Shaping a nanobody against an archaeal SCP2 domain protein

How does a binder cover exposed hydrophobic side chains when charged residues sit right beside them? That is the problem posed by a mostly helical site on an SCP2 domain-containing protein from Archaea.

The target sequence, possibly one domain of the protein: MAKYFSEEYFKEVETRLNSDAKWVDSTKNLKTTLVLAATDQSASFSVAVENGKTTIQRVDPNFQAEFAFEGPYEVWTRVARGELDFQAAVLKGSLRFRGSITKILFYRDRFIRIAEVIREVPKEF

The starting nanobody: QLQLVESGGGLVQAGGSMRLSCAASRNIMDSLMGWHRQAPGKQRELVAKIFDDDIEYADSVKGRFTISRDNTKNTVYLQMNSLKVEDTAVYYCAAVLLSNFGYYWGQGTQVTVSS

Backbone model:
């Protein structure tokens, strides 16, 4: 099992997303990048999708993307365990969101699949 | 709270047309609005959604269905043309509010397409 929020972990997430028919089909006409960052671990990852193909890479904390979700590793672990709802964490400010709220809402059902895959990937905290 | 009430459903012959309406109890300008449907024994599926100028359709209805809205009446429409028997389902209006990301659903309206 890979440590949560590691390069090894996100490599497995990338592999699963690229073989997930629902994700690939729903993103076949989409080009966007989002950042997931565990700010106290200096661990930031870009999730770039272009026409159904997903690339996840470790990035610098200053990497600019269309959307970003940022917060402490502990908050991310509570979300992954189902102890904290992801949207509630964003609304309460436990995870900081950057980007267009209207566009992220429009893509919401697509991006929920990322959260589902993250929950399915075996991980250690 | 947001209440959504669908109307306009009923029985229609294949090849026919029907227009569904969804009346919202409050302003919908800052809401993602959509139509979903659920046929017997199947999972609920997206049909169409609209937010500002962004519109998206399920592949199965592209070119036949048109989503639109009238913000002055707080109403969303689904114009369904060239109806097929496989379009038979309960149609649900849905909204997602910017203020809380909450999903809100209507009670649904039955559409039955006979051959």
């Amino acid at each position: 099992m890979a440590k949560y929020f590691s390069e090894e972990y996100f490599k497995e997430v990338e592999t699963r997303l690229n073989s997930d028919a629902k994700w690939v089909d729903s993103t076949k006409n989409l080009k966007t990048t989002l950042v997931l960052a565990a700010t106290d671990q200096s661990a930031s990852f870009s999730v770039a999708v272009e026409n159904g193909k997903t690339t996840i890479q470790r990035v610098d904390p200053n990497f600019q993307a269309e959307f970003a979700f940022e917060g402490p590793y502990e908050v991310w672990t509570r979300v992954a365990r189902g102890e904290l709802d992801f949207q509630a964490a964003v609304l309460k400010g436990s995870l900081r969101f950057r980007g267009s709220i209207t566009k992220i809402l429009f893509y919401r059902d697509r991006f929920i699949r990322i959260a589902e895959v993250i929950r399915e990937v075996p991980k250690e905290f | 709270q947001l209440q959504l009430v669908e109307s306009g459903g009923g029985l229609v012959q294949a090849g026919g047309s029907m227009r569904l309406s969804c009346a919202a109890s409050r302003n919908i300008m800052d809401s993602l609005m959509g139509w979903h449907r659920q046929a017997p024994g199947k999972q609920r599926e997206l049909v169409a959604k609209i937010f500002d100028d962004d519109i998206e359709y399920a592949d199965s209805v592209k070119g036949r269905f048109t989503i639109s809205r009238d913000n002055t009446k707080n109403t969303v429409y689904l114009q369904m043309n060239s109806l097929k028997v496989e379009d038979t389902a309960v149609y649900y209006c849905a909204a997602v509010l910017l203020s809380n990301f909450g999903y809100y659903w209507g009670q649904g309206t039955q559409v039955t397409v006979s051959s």

Numbering runs sequentially along each chain, not by an antibody scheme. All structures and binding effects here are computed, and only experiments could confirm them. Each variant is made from and compared with the template, the best design so far.

Does the Asp54 to Leu variant lose affinity for the target? No, it is predicted to gain a great deal. In the binder's CDR2 loop, Asp54 rests against target Phe106, while leucine touches both Phe106 and Lys103. A nonpolar side chain probably suits the aromatic ring and lysine's hydrocarbon stem better than a carboxylate does. This variant becomes the template.

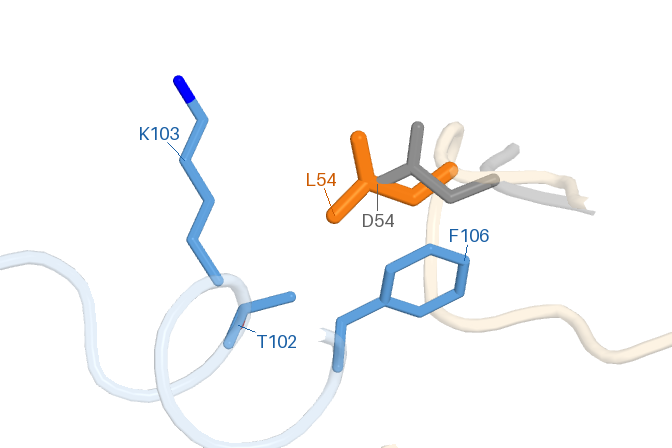
Asp54 to Leu, with the old side chain gray, the new one orange, and target Thr102, Lys103 and Phe106 blue. The close-ups each come from a single predicted structure, whose polar contacts are dashed; the discussion ignores those that don't recur across predictions.

Is there any binding benefit from Leu54 to Tyr? None, it is a large predicted liability. Leucine lies against target Lys103 and Phe106, but the tyrosine variant cannot be placed reliably on the target. Its larger, rigid ring may not fit here.

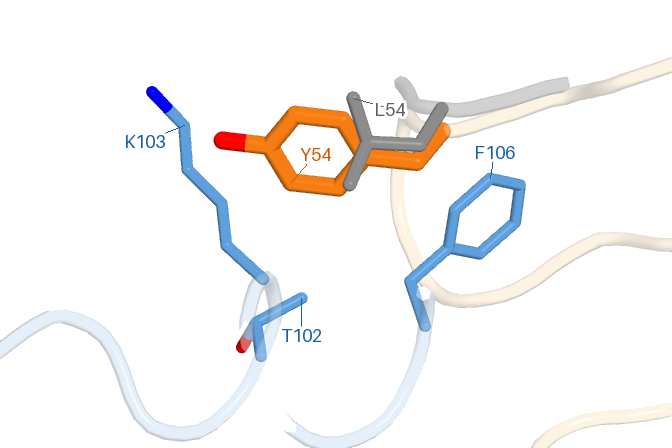
Leu54 to Tyr, with target Thr102, Lys103 and Phe106.

With Phe51 to Asn and Leu54 to Val, does the binder become less sticky? Yes, it is modelled as far less sticky. The original CDR2 pair covers target Thr102, Lys103, Leu105 and Phe106, and the variant has no dependable bound arrangement. Lost hydrophobic surface is a plausible cause, though neither replacement can be blamed alone.

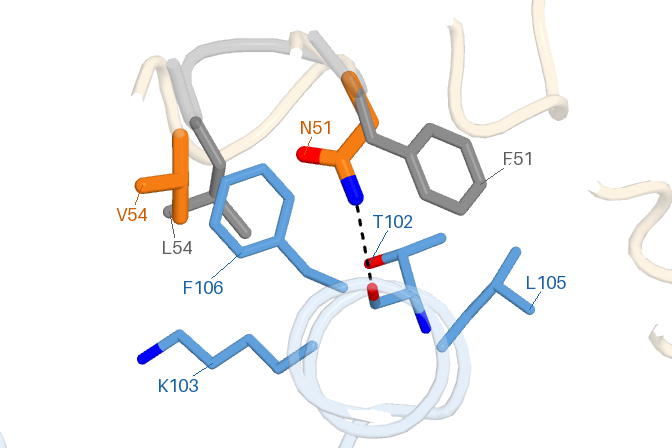
Phe51 to Asn and Leu54 to Val, with target Thr102, Lys103, Leu105 and Phe106.

Before Leu97 to Pro goes on the order sheet, does it hurt binding? No, it is predicted to help. Neither residue keeps a steady target contact from this CDR3 position. Neighbouring Leu98 gains contact with target Leu105, while the binder's framework Asp59 loses its salt bridge to target Lys28. Proline may help indirectly by restricting the loop's shape. The template now includes Pro97.

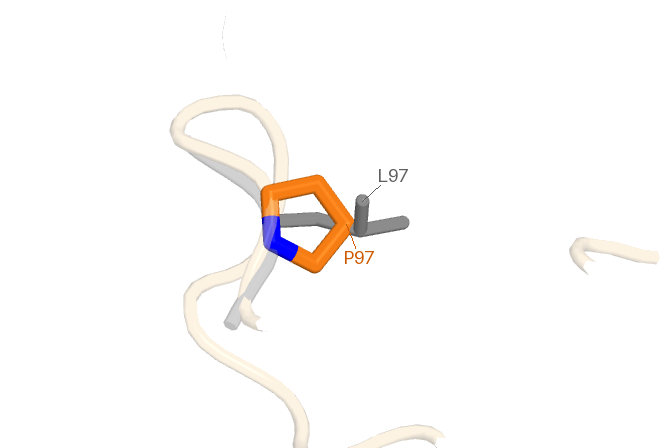
Leu97 to Pro, with no target residue near enough to draw.

Does the Val96 to Tyr variant lose affinity? Yes, predicted affinity falls sharply. Tyrosine keeps this CDR3 position's contact with target Leu105 and adds a hydrogen bond to Gln87. However, binder Phe101 loses its contact with target Ile101 and its backbone hydrogen bond to Arg108. The added bulk may displace the loop.

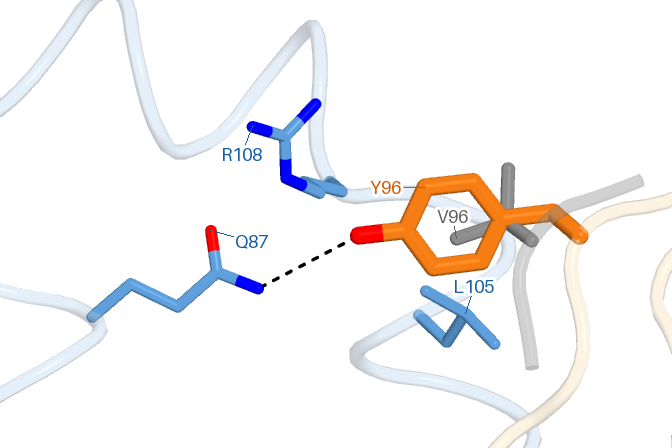
Val96 to Tyr, with target Gln87, Leu105 and Arg108.

Any binding benefit from Val96 to Gln? None, computed binding is much weaker. Where valine sits against target Leu105, glutamine only grazes Leu105 and Arg108, and binder Phe101 loses touch with target Ile101 and Leu105. Together with the tyrosine result, this suggests that position 96 needs something compact and nonpolar.

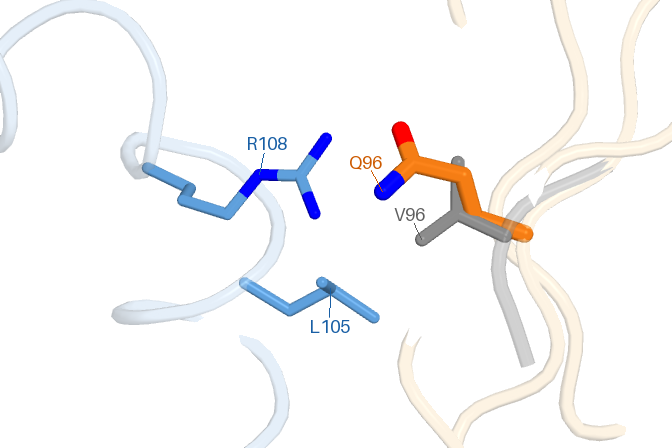
Val96 to Gln, with target Leu105 and Arg108.

Does Lys49 to Asp make the binder less sticky? Yes, far less, by prediction. In CDR2, Lys49 lies against target Phe106 and donates a hydrogen bond to its backbone, despite the like charge of target Arg110 nearby. Aspartate would complement that charge, yet no convincing complex forms in the model. Lysine's reach and hydrogen bond probably matter more than the repulsion.

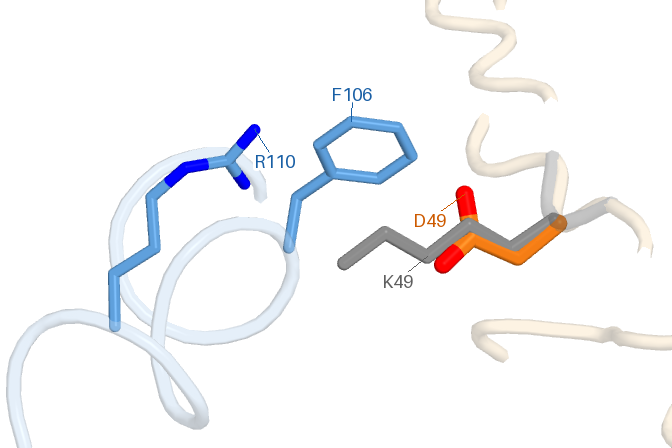
Lys49 to Asp, laid onto the template's pose, with target Phe106 and Arg110.

Before ordering Leu54 to Asp, should we expect it to hurt binding? Yes, predicted binding suffers badly. Aspartate still touches target Phe106 and trades leucine's packing against Lys103 for a salt bridge. That bridge apparently cannot repay the cost of stripping water from a carboxylate beside an aromatic ring.

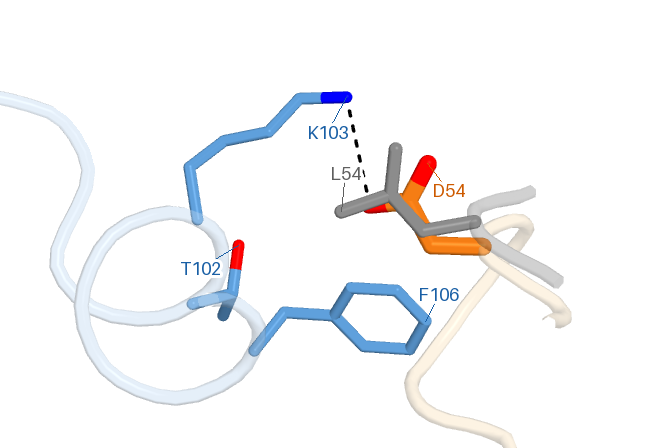
Leu54 to Asp, with target Thr102, Lys103 and Phe106.

Does the Leu98 to Tyr variant lose affinity? Yes, modelled affinity drops. This CDR3 leucine touches target Ile101 and Leu105, whereas tyrosine keeps only Ile101. Binder Phe101 also loses target Ile101, although binder Asp52 gains packing and a hydrogen bond with target Thr102. Leucine's branched shape seems to fit the hydrophobic pair better.

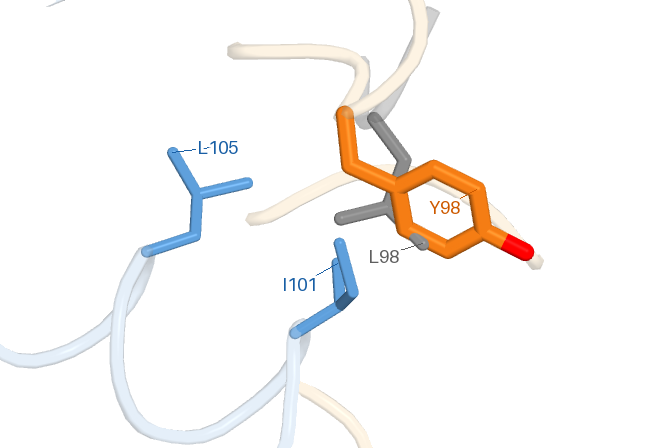
Leu98 to Tyr, with target Ile101 and Leu105.

Any binding benefit from Phe101 to Trp together with Tyr103 to Asp? Yes, a predicted benefit. In CDR3, tryptophan keeps phenylalanine's contacts with target Gln87, Leu91 and Leu105 and the backbone hydrogen bond to Arg108. It gives up Ile101 but adds Val90, Ile104 and a backbone hydrogen bond to Gln87. Binder position 103 exchanges a hydrogen bond to target Asp109 for a salt bridge to Arg108, which binder Val96 now touches too. Broader packing and charge pairing may both contribute, but their shares cannot be separated. Both replacements join the template.

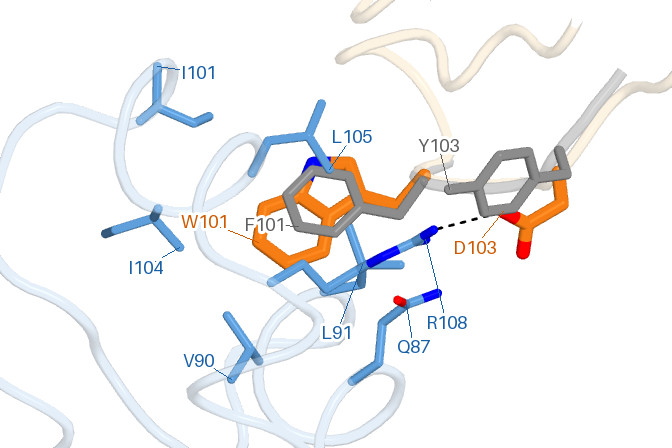
Phe101 to Trp and Tyr103 to Asp, with target Gln87, Val90, Leu91, Ile101, Ile104, Leu105 and Arg108.

On this new template, does Lys49 to Asp leave the binder less sticky? Yes, it is again predicted to be far less sticky. No trustworthy bound structure emerges, so the revised CDR3 apparently cannot make up for lysine's hold on target Phe106.

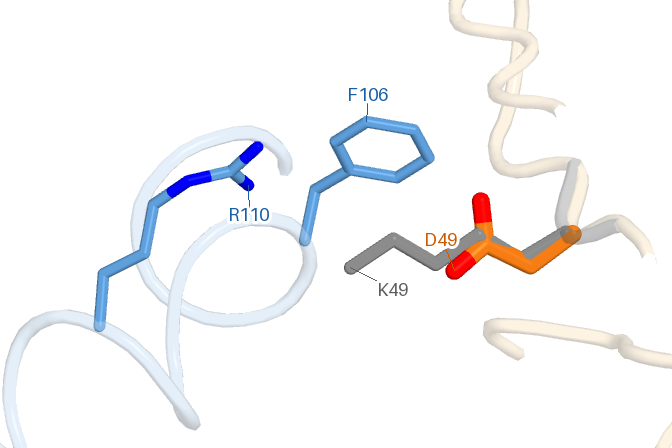
Lys49 to Asp, laid onto the updated template's pose, with target Phe106 and Arg110.

Before Leu32 to Asp with Leu54 to Val is ordered, does the pair hurt binding? Yes, computed binding suffers greatly. Leu32 in CDR1 normally touches target Leu105 and Phe106, and Leu54 touches target Lys103 and Phe106. The variant's placement is uncertain. A charge against this hydrophobic patch is probably costly, but the shorter valine may also contribute.

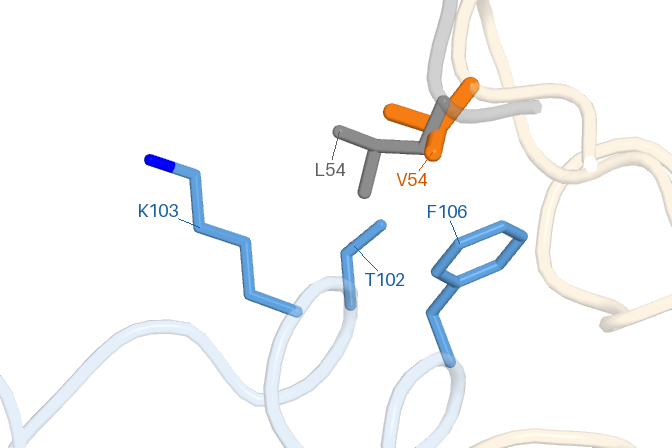
The Leu54 to Val replacement, with target Thr102, Lys103 and Phe106.

Does the Lys49 to His variant lose affinity? Yes, a loss is predicted. Histidine still touches target Phe106 but lacks the hydrogen bond to its backbone, and binder Phe51 loses contact with that same residue. This supports the idea that lysine's long reach matters.

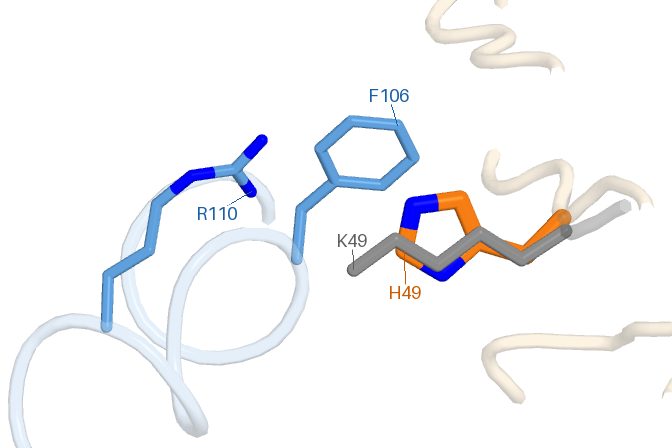
Lys49 to His, with target Phe106 and Arg110.

Any binding benefit from Phe51 to Leu? The prediction shows essentially no benefit and no harm. Leucine keeps the contacts with target Thr102, Leu105 and Phe106, and binder Trp101 gains packing against target Arg108. Hydrophobic bulk seems sufficient here without an aromatic ring. The template keeps Phe51.

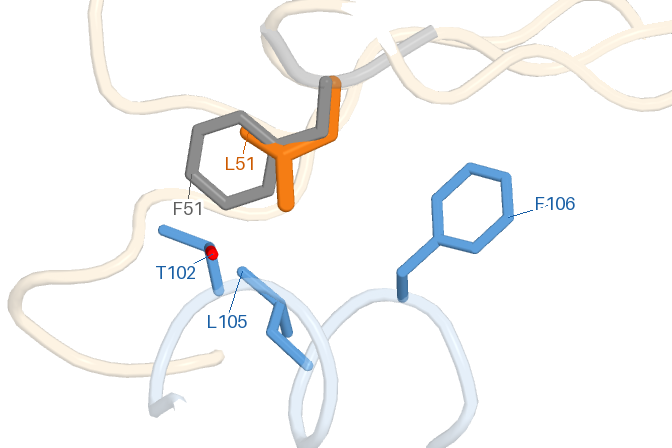
Phe51 to Leu, with target Thr102, Leu105 and Phe106.

With Val96 to Gln and Leu98 to Val, does the binder become less sticky? Yes, much less in the model. Position 96 keeps target Leu105 but loses Arg108, while position 98 keeps target Ile101 but loses Leu105. Glutamine alone is very costly on an earlier template, so it may explain much of this, and valine's share is unknown.

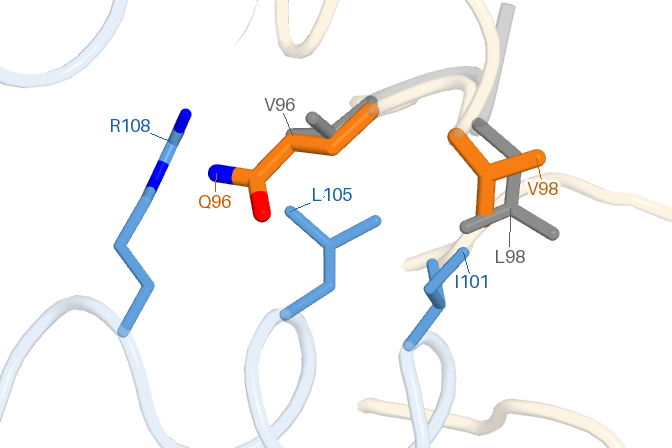
Val96 to Gln and Leu98 to Val, with target Ile101, Leu105 and Arg108.

Before Leu54 to Ala with Asn100 to Ser goes on the order sheet, does it hurt binding? Yes, binding is expected to suffer heavily. Leu54 covers target Lys103 and Phe106, whereas Asn100 in CDR3 merely brushes target Leu91. The variant yields no reliable complex to inspect. Lost leucine packing is the likelier cause, but neither replacement is tested alone.

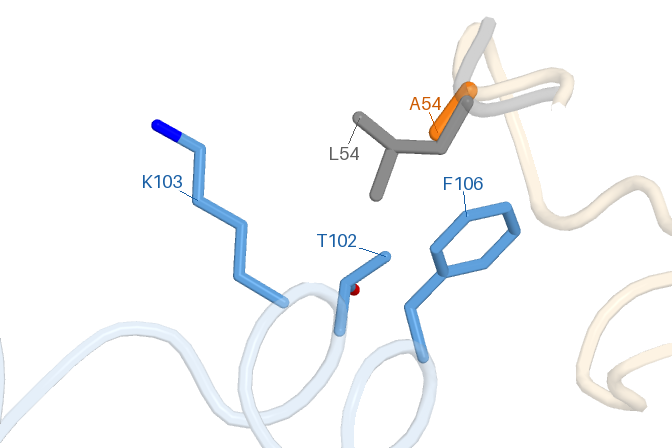
The Leu54 to Ala replacement, with target Thr102, Lys103 and Phe106.

The best design overall carries Asp54 to Leu, Leu97 to Pro, Phe101 to Trp and Tyr103 to Asp. It is predicted to bind far better than the start, with a confidently modelled interface.

Its sequence: QLQLVESGGGLVQAGGSMRLSCAASRNIMDSLMGWHRQAPGKQRELVAKIFDDLIEYADSVKGRFTISRDNTKNTVYLQMNSLKVEDTAVYYCAAVPLSNWGDYWGQGTQVTVSS

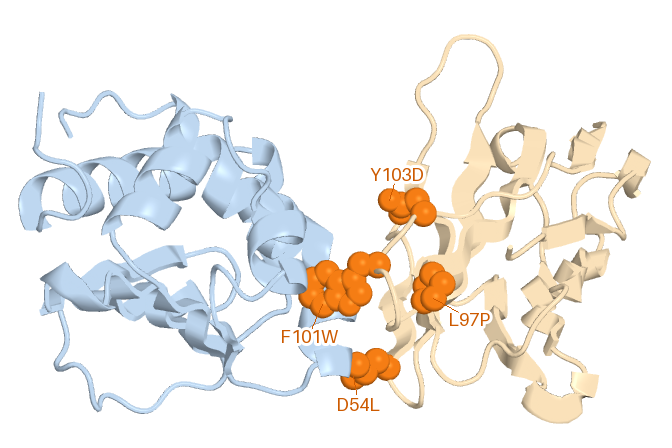
The final complex, with the target pale blue, the binder pale orange and the side chains that differ from the start as orange spheres.

The predictions favor a binder that surrounds target Leu105 and Phe106 with well-fitted nonpolar side chains: leucine at binder positions 32, 54 and 98, phenylalanine or leucine at 51, and compact valine at 96. They also favor proline at 97, probably for loop shape, and the pairing of Trp101, which reaches target Val90 and Ile104, with Asp103, which bridges to target Arg108. Binder Lys49 supplies a hydrogen bond to the target backbone, while Glu56 and Asp59, both untested, form salt bridges to target Arg110 and Lys28 in the final model.

The predictions disfavor tyrosine at binder positions 54, 96 and 98, aspartate at 54, glutamine at 96, and aspartate or histidine at 49. At this site, a new hydrogen bond or salt bridge does not by itself appear to compensate for a poorer hydrophobic fit.